# Designing a minibinder for a Lachnoclostridium amidase

The target is N-acetylmuramoyl-L-alanine amidase from Lachnoclostridium.

Target sequence: MNIKETNLSFGSMSRRSATKLIILHHAEASNCTVQDIHRWHKNNGWAGIGYHFLVRKDGSIYRGRPEWAVGAHASGSNSDSIGICFEGAYMTETMPAAQKAAGKELVAELKKKYGISKVQAHRDVCATSCPGTKFPFSDIAGAAGSAATTTPTPAKPTEKGDAWVSRLQAECNAQGFSYQTVDGLTGPNTLAGCPQLGRTSRGNITALLQERLNALGYNCGVVDGINGTKTQAAIKAYQRAHGLVADGIVGVKTWSNLLGLS

Starting binder: NEERERRRFRRNVRRQIRENERLAERVERYVRKDPSPEAKGRLRVVRRQLRELKELLRENPDDNSELESWQMDILEHVSWLKRYLEEQ

Folding the sequences together gives this model.
Amino acid sequence: MNIKETNLSFGSMSRRSATKLIILHHAEASNCTVQDIHRWHKNNGWAGIGYHFLVRKDGSIYRGRPEWAVGAHASGSNSDSIGICFEGAYMTETMPAAQKAAGKELVAELKKKYGISKVQAHRDVCATSCPGTKFPFSDIAGAAGSAATTTPTPAKPTEKGDAWVSRLQAECNAQGFSYQTVDGLTGPNTLAGCPQLGRTSRGNITALLQERLNALGYNCGVVDGINGTKTQAAIKAYQRAHGLVADGIVGVKTWSNLLGLS
Amino acid sequence: NEERERRRFRRNVRRQIRENERLAERVERYVRKDPSPEAKGRLRVVRRQLRELKELLRENPDDNSELESWQMDILEHVSWLKRYLEEQ
């Protein structure tokens, strides 16, 4: 693997305190060089290109921001991550094979270099559609590259999205609790978009909860979107079985568990 | 020098916050009159992002990396909301 060094000039930067994960991005530009991105970020008044690497469509790999530096690519995650940007607009385009192979190789080498396995999409840590719905995340990230999944799902975790999660994401967007990509892949934005469901909740999100609990063997009875006696008993049984406070309230901790994030 | 650049950048960030707050108010008027779930969701996200950005400015961080990242994420939604208004 050959990383092409660049002679880019940067404003003030801080040293990164740790490297705990890799975050994947697209440039949202069908054709761009590392110099183009650097110029765009400089024109915004930033220190320079915020990503540590750019992978071009031909499979060439360019150094962006110095690898020791705190990146400027993912709010809340810059001080402990490496950012990799991919040339392309992957809401609509299909990634070329050469680019995918180079990205996969780069991710594998960085995992080895830093002794890490965690790889996330930008949308997994921030409220964004980046790196796009057509971005081949699982191929590039590798088997251990999904968000640190604690999903005990007997339906074998796959990189392909979960249909129930897609419906939950869509409903949370529709009700104004979030804006997130509807892709069936769980992450902090999915969890952040889930409202607390009180003991007498009703509506489409309550119906989705009932569907999930029924599928997991916690009988809610008919999926009617009404948090009644059977649904309350099912919630509390689920909470007890998973070491949660069995209060019948589906808050952040219960949602996080249901989503496989804890 | 670095301090002068940092002050200029942060002045620009504060200006953009005010502009985006005004944008949010304009969008909200249309959403109240004719609900759009996507516009409503993006409006909620932008307002949260603006609150986080204001809090970060008060913390006076050592460098601009987090401010830059927040601006990048906000631009996606702001661009969508501006297009939404043009279509009204």

All structures and binding effects described here are computed predictions rather than measurements.

## 1. S69V+W70S

Problem: Does S69V+W70S gain or lose affinity compared with the starting design, our first incumbent?

Solution: Predicted affinity falls sharply, and no reliable pose emerges. Both original helix 3 residues touch target Ser75, and binder Ser69 also hydrogen-bonds to target His73, Ala74 and Asn78. Valine's lack of a hydroxyl may matter, though the substitutions are not separated.

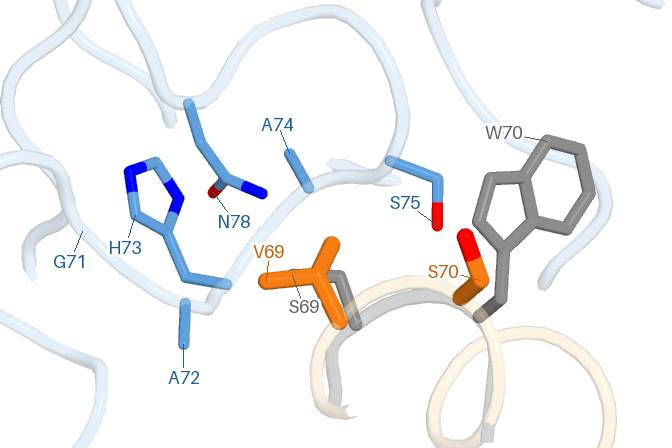
S69V+W70S near target Ser75 and Asn78, with old side chains gray, new ones orange and target residues blue. Here and below, any dashes link polar atoms that lie close in one sampled model; the text counts only contacts that most of the models share.

## 2. E2H+E68R

Problem: Is E2H+E68R worth pursuing for binding?

Solution: No, it is predicted to bind far worse, without a dependable pose. Binder Glu2 in helix 1 only grazes the target, but Glu68 in helix 3 forms a salt bridge with target Arg65. Arginine plausibly turns that attraction into repulsion.

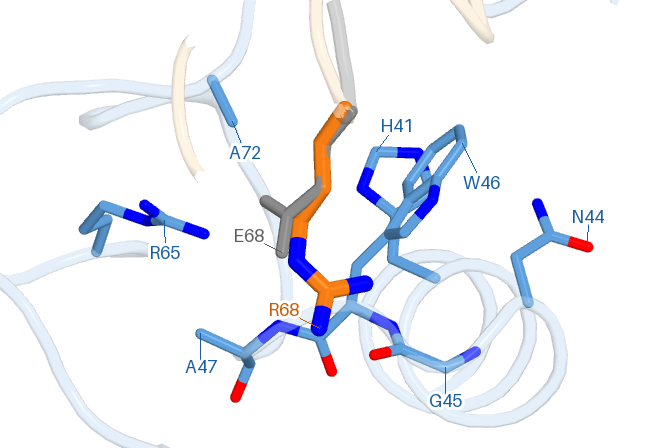
E68R near target Trp46 and Arg65.

## 3. F9I+S65L+D73L

Problem: How does F9I+S65L+D73L stack up against the incumbent?

Solution: Far behind in predicted binding, with its placement uncertain. Binder Phe9 rests against target Gly45 and Trp46, binder Ser65 makes only light contact, and binder Asp73 hydrogen-bonds to target Ser75 and His122. Leucine cannot make those bonds, one of several possible causes.

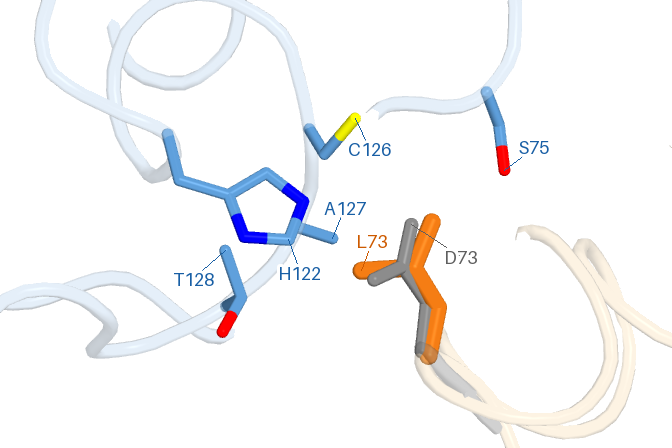
D73L near target Ser75 and His122.

## 4. D73E+H77K

Problem: What does D73E+H77K do to binding?

Solution: It greatly weakens predicted binding, leaving no trustworthy pose. In helix 3, glutamate keeps Asp73's charge but reaches farther, while lysine replaces the histidine bonded to target Ala127's backbone. These bonds may require precise geometry.

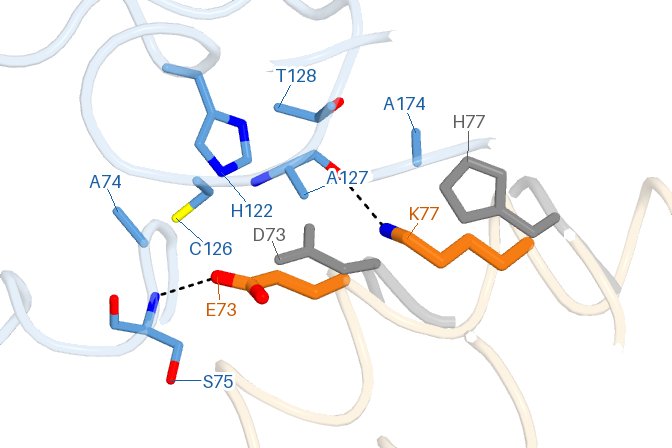
D73E+H77K near target His122 and Ala127.

## 5. V45I+W70L

Problem: If the binder carried V45I+W70L, would binding get stronger?

Solution: Yes, predicted binding strengthens, and this becomes the incumbent. Ile45 in helix 2 still packs against target Ala127, and binder Leu70 against target Ser75. The pose shifts: binder residues 69, 70 and 73 lose hydrogen bonds to that serine, while Glu66 gains one. Binder Ser69 also settles against target His73. Neither substitution can be credited alone.

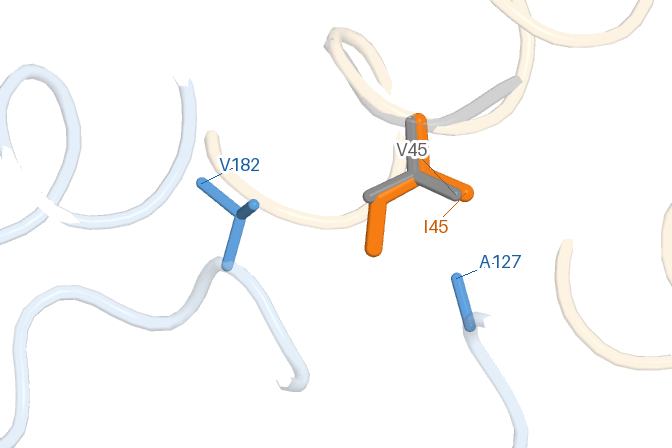
V45I near target Ala127 and Val182.

## 6. D63N+M72V

Problem: Can you tell whether binding gets worse or better with D63N+M72V?

Solution: Much worse, the prediction says, with no convincing pose. Binder Asp63, in a loop, hydrogen-bonds to target Ser14, and Met72 in helix 3 lies against target Trp46. Short, branched valine may not reach that ring.

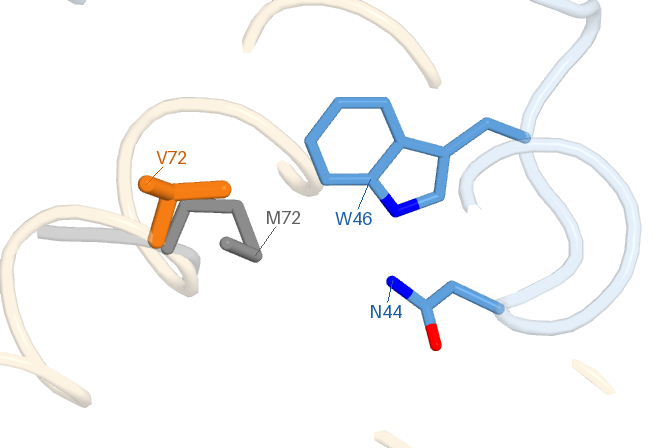
M72V near target Asn44 and Trp46.

## 7. D63S+M72S

Problem: Does D63S+M72S gain or lose affinity compared with the incumbent?

Solution: It loses heavily in predicted affinity and cannot be placed reliably. The same contacts are at stake, and small, polar serine seems a poor replacement for methionine against target Trp46.

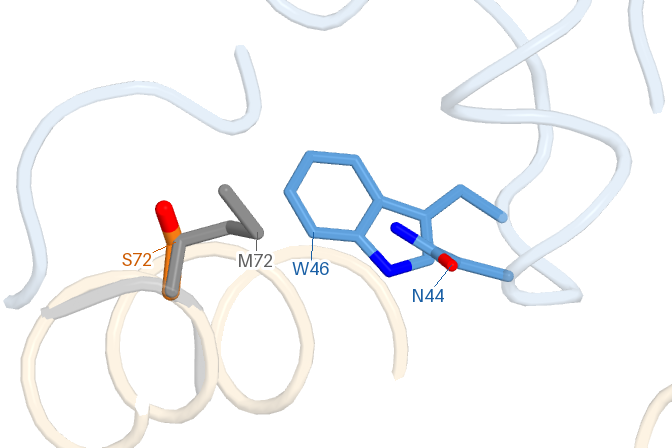
M72S near target Asn44 and Trp46.

## 8. D63E+E87D

Problem: Is D63E+E87D worth pursuing for binding?

Solution: Yes, it is predicted to bind far better and becomes the incumbent. The bond to target Ser14 disappears, and neither Glu63 nor Asp87 in the binder's helix 3 holds a steady contact. The benefit may be indirect: the pose shifts, binder Ser65 bonds to target Gly71's backbone, and binder Gln71 gains packing against target Trp46. Since the lost bond appears dispensable, replacing Met72 probably explains variants 6 and 7.

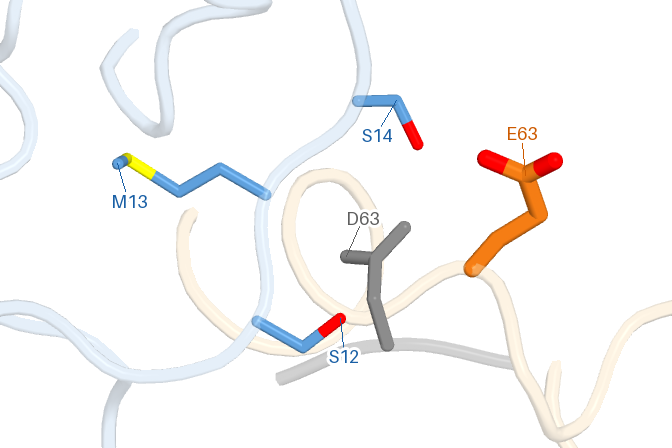
D63E near target Ser12, Met13 and Ser14.

## 9. R42H+Q71M

Problem: How does R42H+Q71M compare with the incumbent on binding?

Solution: It is predicted to trail far behind. Position 42 in helix 2 loses a faint touch on target Gly176. Binder Met71 still meets target Trp46 but lacks glutamine's hydrogen bond to it, a plausible cost that new contacts with target Ser14 and Tyr51 apparently fail to offset.

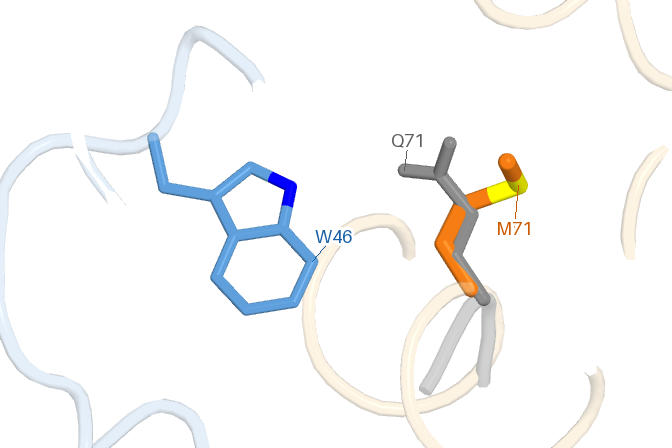
Q71M beside target Trp46.

## 10. P37I+E68F

Problem: What does P37I+E68F do to binding?

Solution: Nothing notable; predicted binding holds steady and the incumbent stays. Position 37 in helix 2 remains peripheral. Binder Phe68 trades glutamate's contacts for packing against target His41, Asn44, Gly45 and Ala72. As the pose shifts, target Trp46 exchanges packing with binder Gln71 and Met72 for Glu2, Arg6 and Asn64. Gains and losses seem to cancel.

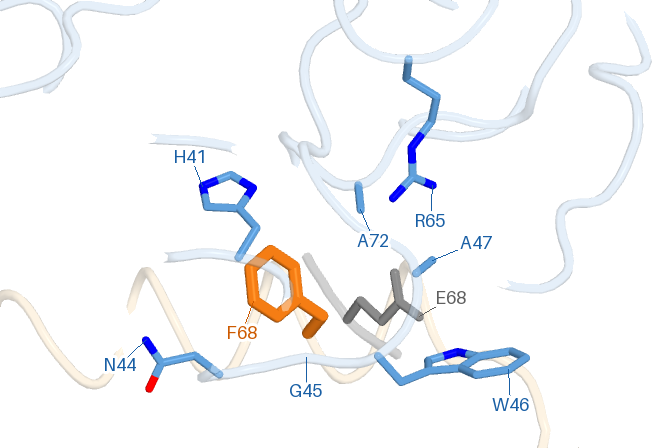
E68F near target His41, Asn44 and Trp46.

## 11. I45T+N64R+L85V

Problem: Would I45T+N64R+L85V make binding stronger?

Solution: Yes, modelled binding improves, making this the incumbent. Arg64, early in helix 3, hydrogen-bonds to target Gly45's backbone, where asparagine has no lasting contact. Binder Thr45 only brushes the target, and Val85 stays clear. Arginine's reach is a reasonable explanation, though it is not tested alone.

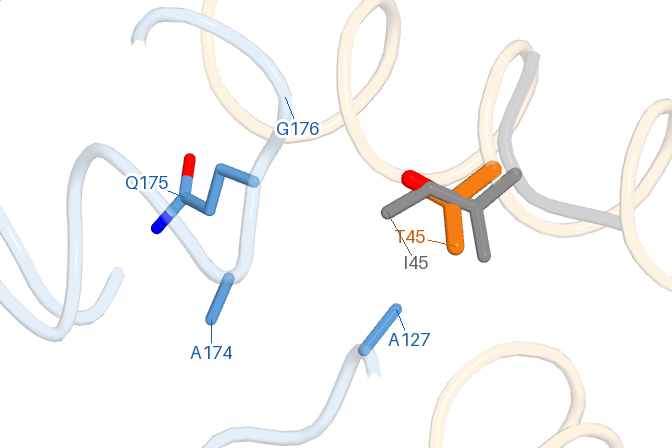
I45T near target Ala127, Gln175 and Gly176.

## 12. T45I+E66I+E76N

Problem: Does binding get worse or better with T45I+E66I+E76N?

Solution: Far worse in the prediction, and the pose is unresolved. Earlier incumbents carry Ile45, so suspicion falls on the helix 3 glutamates. Glu66 bonds to target Ser75, Gly76 and Asn78, and Glu76 to target Thr128 and Ser129. Isoleucine's side chain cannot hydrogen-bond, and asparagine may fall short.

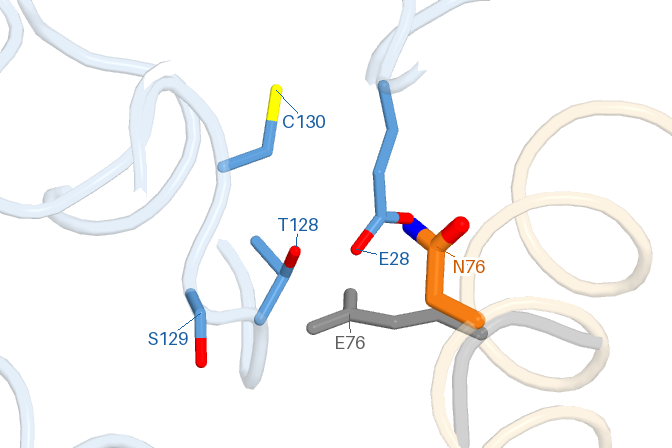
E76N near target Thr128 and Ser129.

## 13. Q49L+H77K

Problem: Does Q49L+H77K gain or lose affinity?

Solution: Computed affinity drops steeply, with no credible pose. Gln49 in helix 2 merely skims target Ala127, whereas binder His77 bonds to its backbone. H77K is shared with variant 4, which suggests that lysine cannot stand in for the ring.

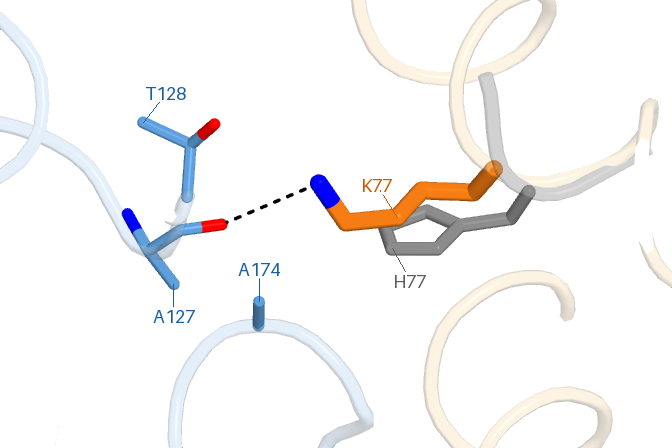
H77K near target Ala127 and Thr128.

## 14. E68L+D73L

Problem: Is E68L+D73L worth pursuing?

Solution: No, expected binding is far worse, and placement is unreliable. Leucines cannot reproduce binder Glu68's bond to target Ala47's backbone or binder Asp73's to target His122. Since position 68 tolerates phenylalanine, losing Asp73 looks the likelier cause.

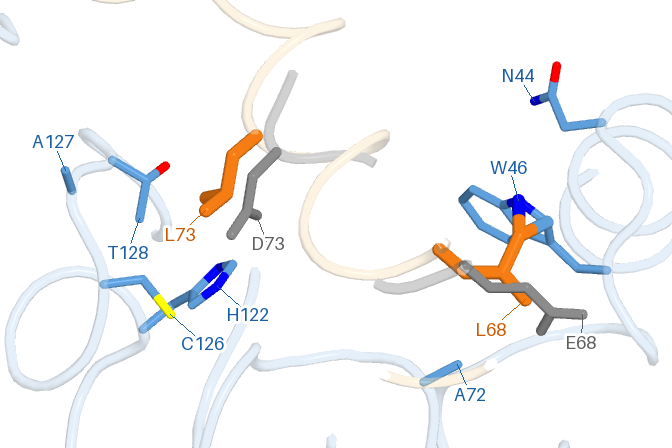
E68L+D73L near target Trp46 and His122.

## 15. E38S+E76Y

Problem: How does E38S+E76Y stack up against the incumbent?

Solution: Far behind in computed binding. Position 38 in helix 2 has no stable contact either way. Binder Tyr76 keeps a bond to target Ser129 but loses its backbone and neighboring Thr128. A bulky phenol probably cannot bridge this loop as a carboxylate does.

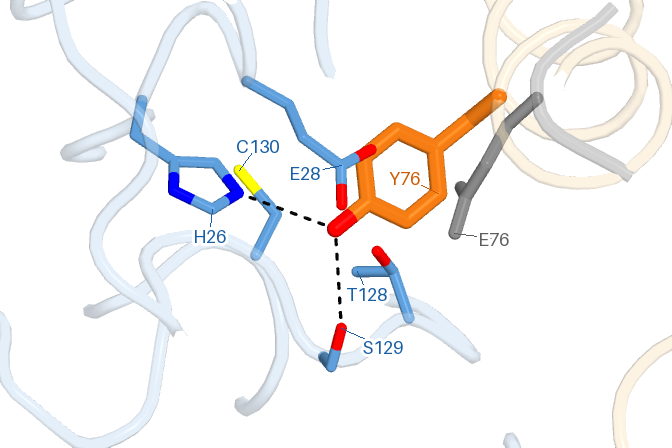
E76Y near target Thr128 and Ser129.

## 16. P37R+T45H

Problem: What does P37R+T45H do to binding?

Solution: It severely weakens predicted binding. Previously peripheral, both helix 2 positions now engage: Arg37 lies against target Phe177 and Pro195, while His45 packs around target Ala127 and Gln175 and bonds to the backbones of target Ala174 and Gly176. These added contacts do not explain the loss.

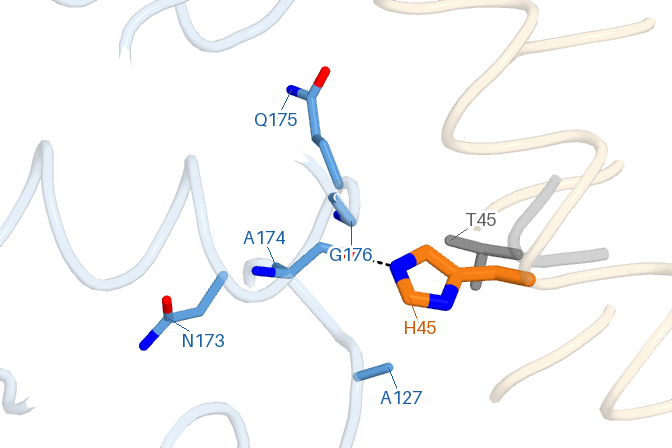
T45H near target Ala127, Ala174 and Gly176.

## 17. G41A+L57R

Problem: If the binder carried G41A+L57R, would binding get stronger?

Solution: No, predicted binding stays about the same, and the incumbent remains. In helix 2, Gly41 grazes target Gln175, whereas alanine's methyl meets target Tyr179, which also gains bonds from binder Glu38 and Arg42. Binder Arg57 makes no persistent contact. Extra contact here appears to add little.

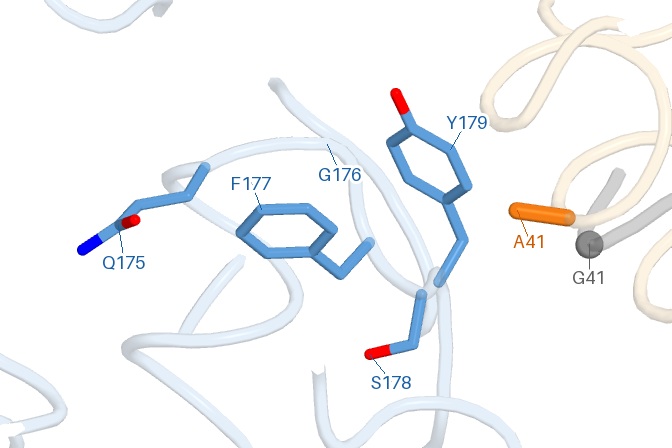
G41A near target Gln175 and Tyr179.

## What the target wants

Variant 11 is the overall best, predicted to bind far better than the start. Relative to that start, it carries V45T+D63E+N64R+W70L+L85V+E87D.

Final binder: NEERERRRFRRNVRRQIRENERLAERVERYVRKDPSPEAKGRLRTVRRQLRELKELLRENPDERSELESLQMDILEHVSWLKRYVEDQ

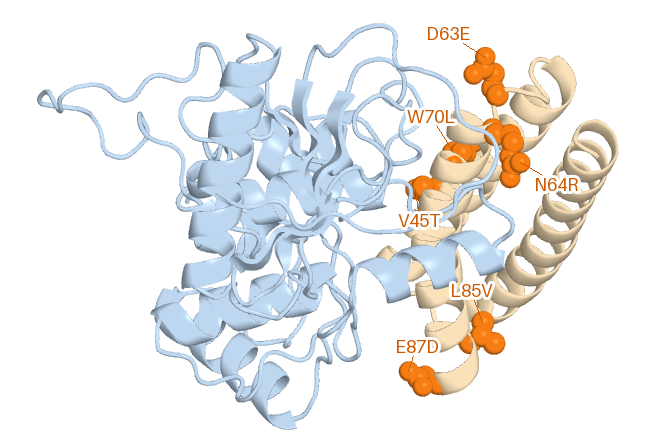
The final complex, with the target pale blue, the binder pale orange and side chains that differ from the start as orange spheres.

The predictions favor an interface carried by binder helix 3, with polar side chains matched to target loops. Binder Ser65, Glu66 and Ser69 engage the target stretch from Gly71 to Asn78. Binder Asp73, Glu76 and His77 bond respectively to target His122, the Thr128–Ser129 pair and Ala127. Around target Trp46, the favored binder offers hydrophobic Met72, hydrogen-bonding Gln71 and Glu68, and a long Arg64 reaching the neighboring backbone.

Binder position 70 accepts leucine, and position 68 tolerates phenylalanine, though probably not a positive charge. The predictions discourage shrinking Met72 or replacing the hydrogen-bonding groups at binder positions 66, 69, 71, 73, 76 and 77, and they show no reward for simply adding helix 2 contacts. Because every variant combines substitutions, these preferences remain inferences.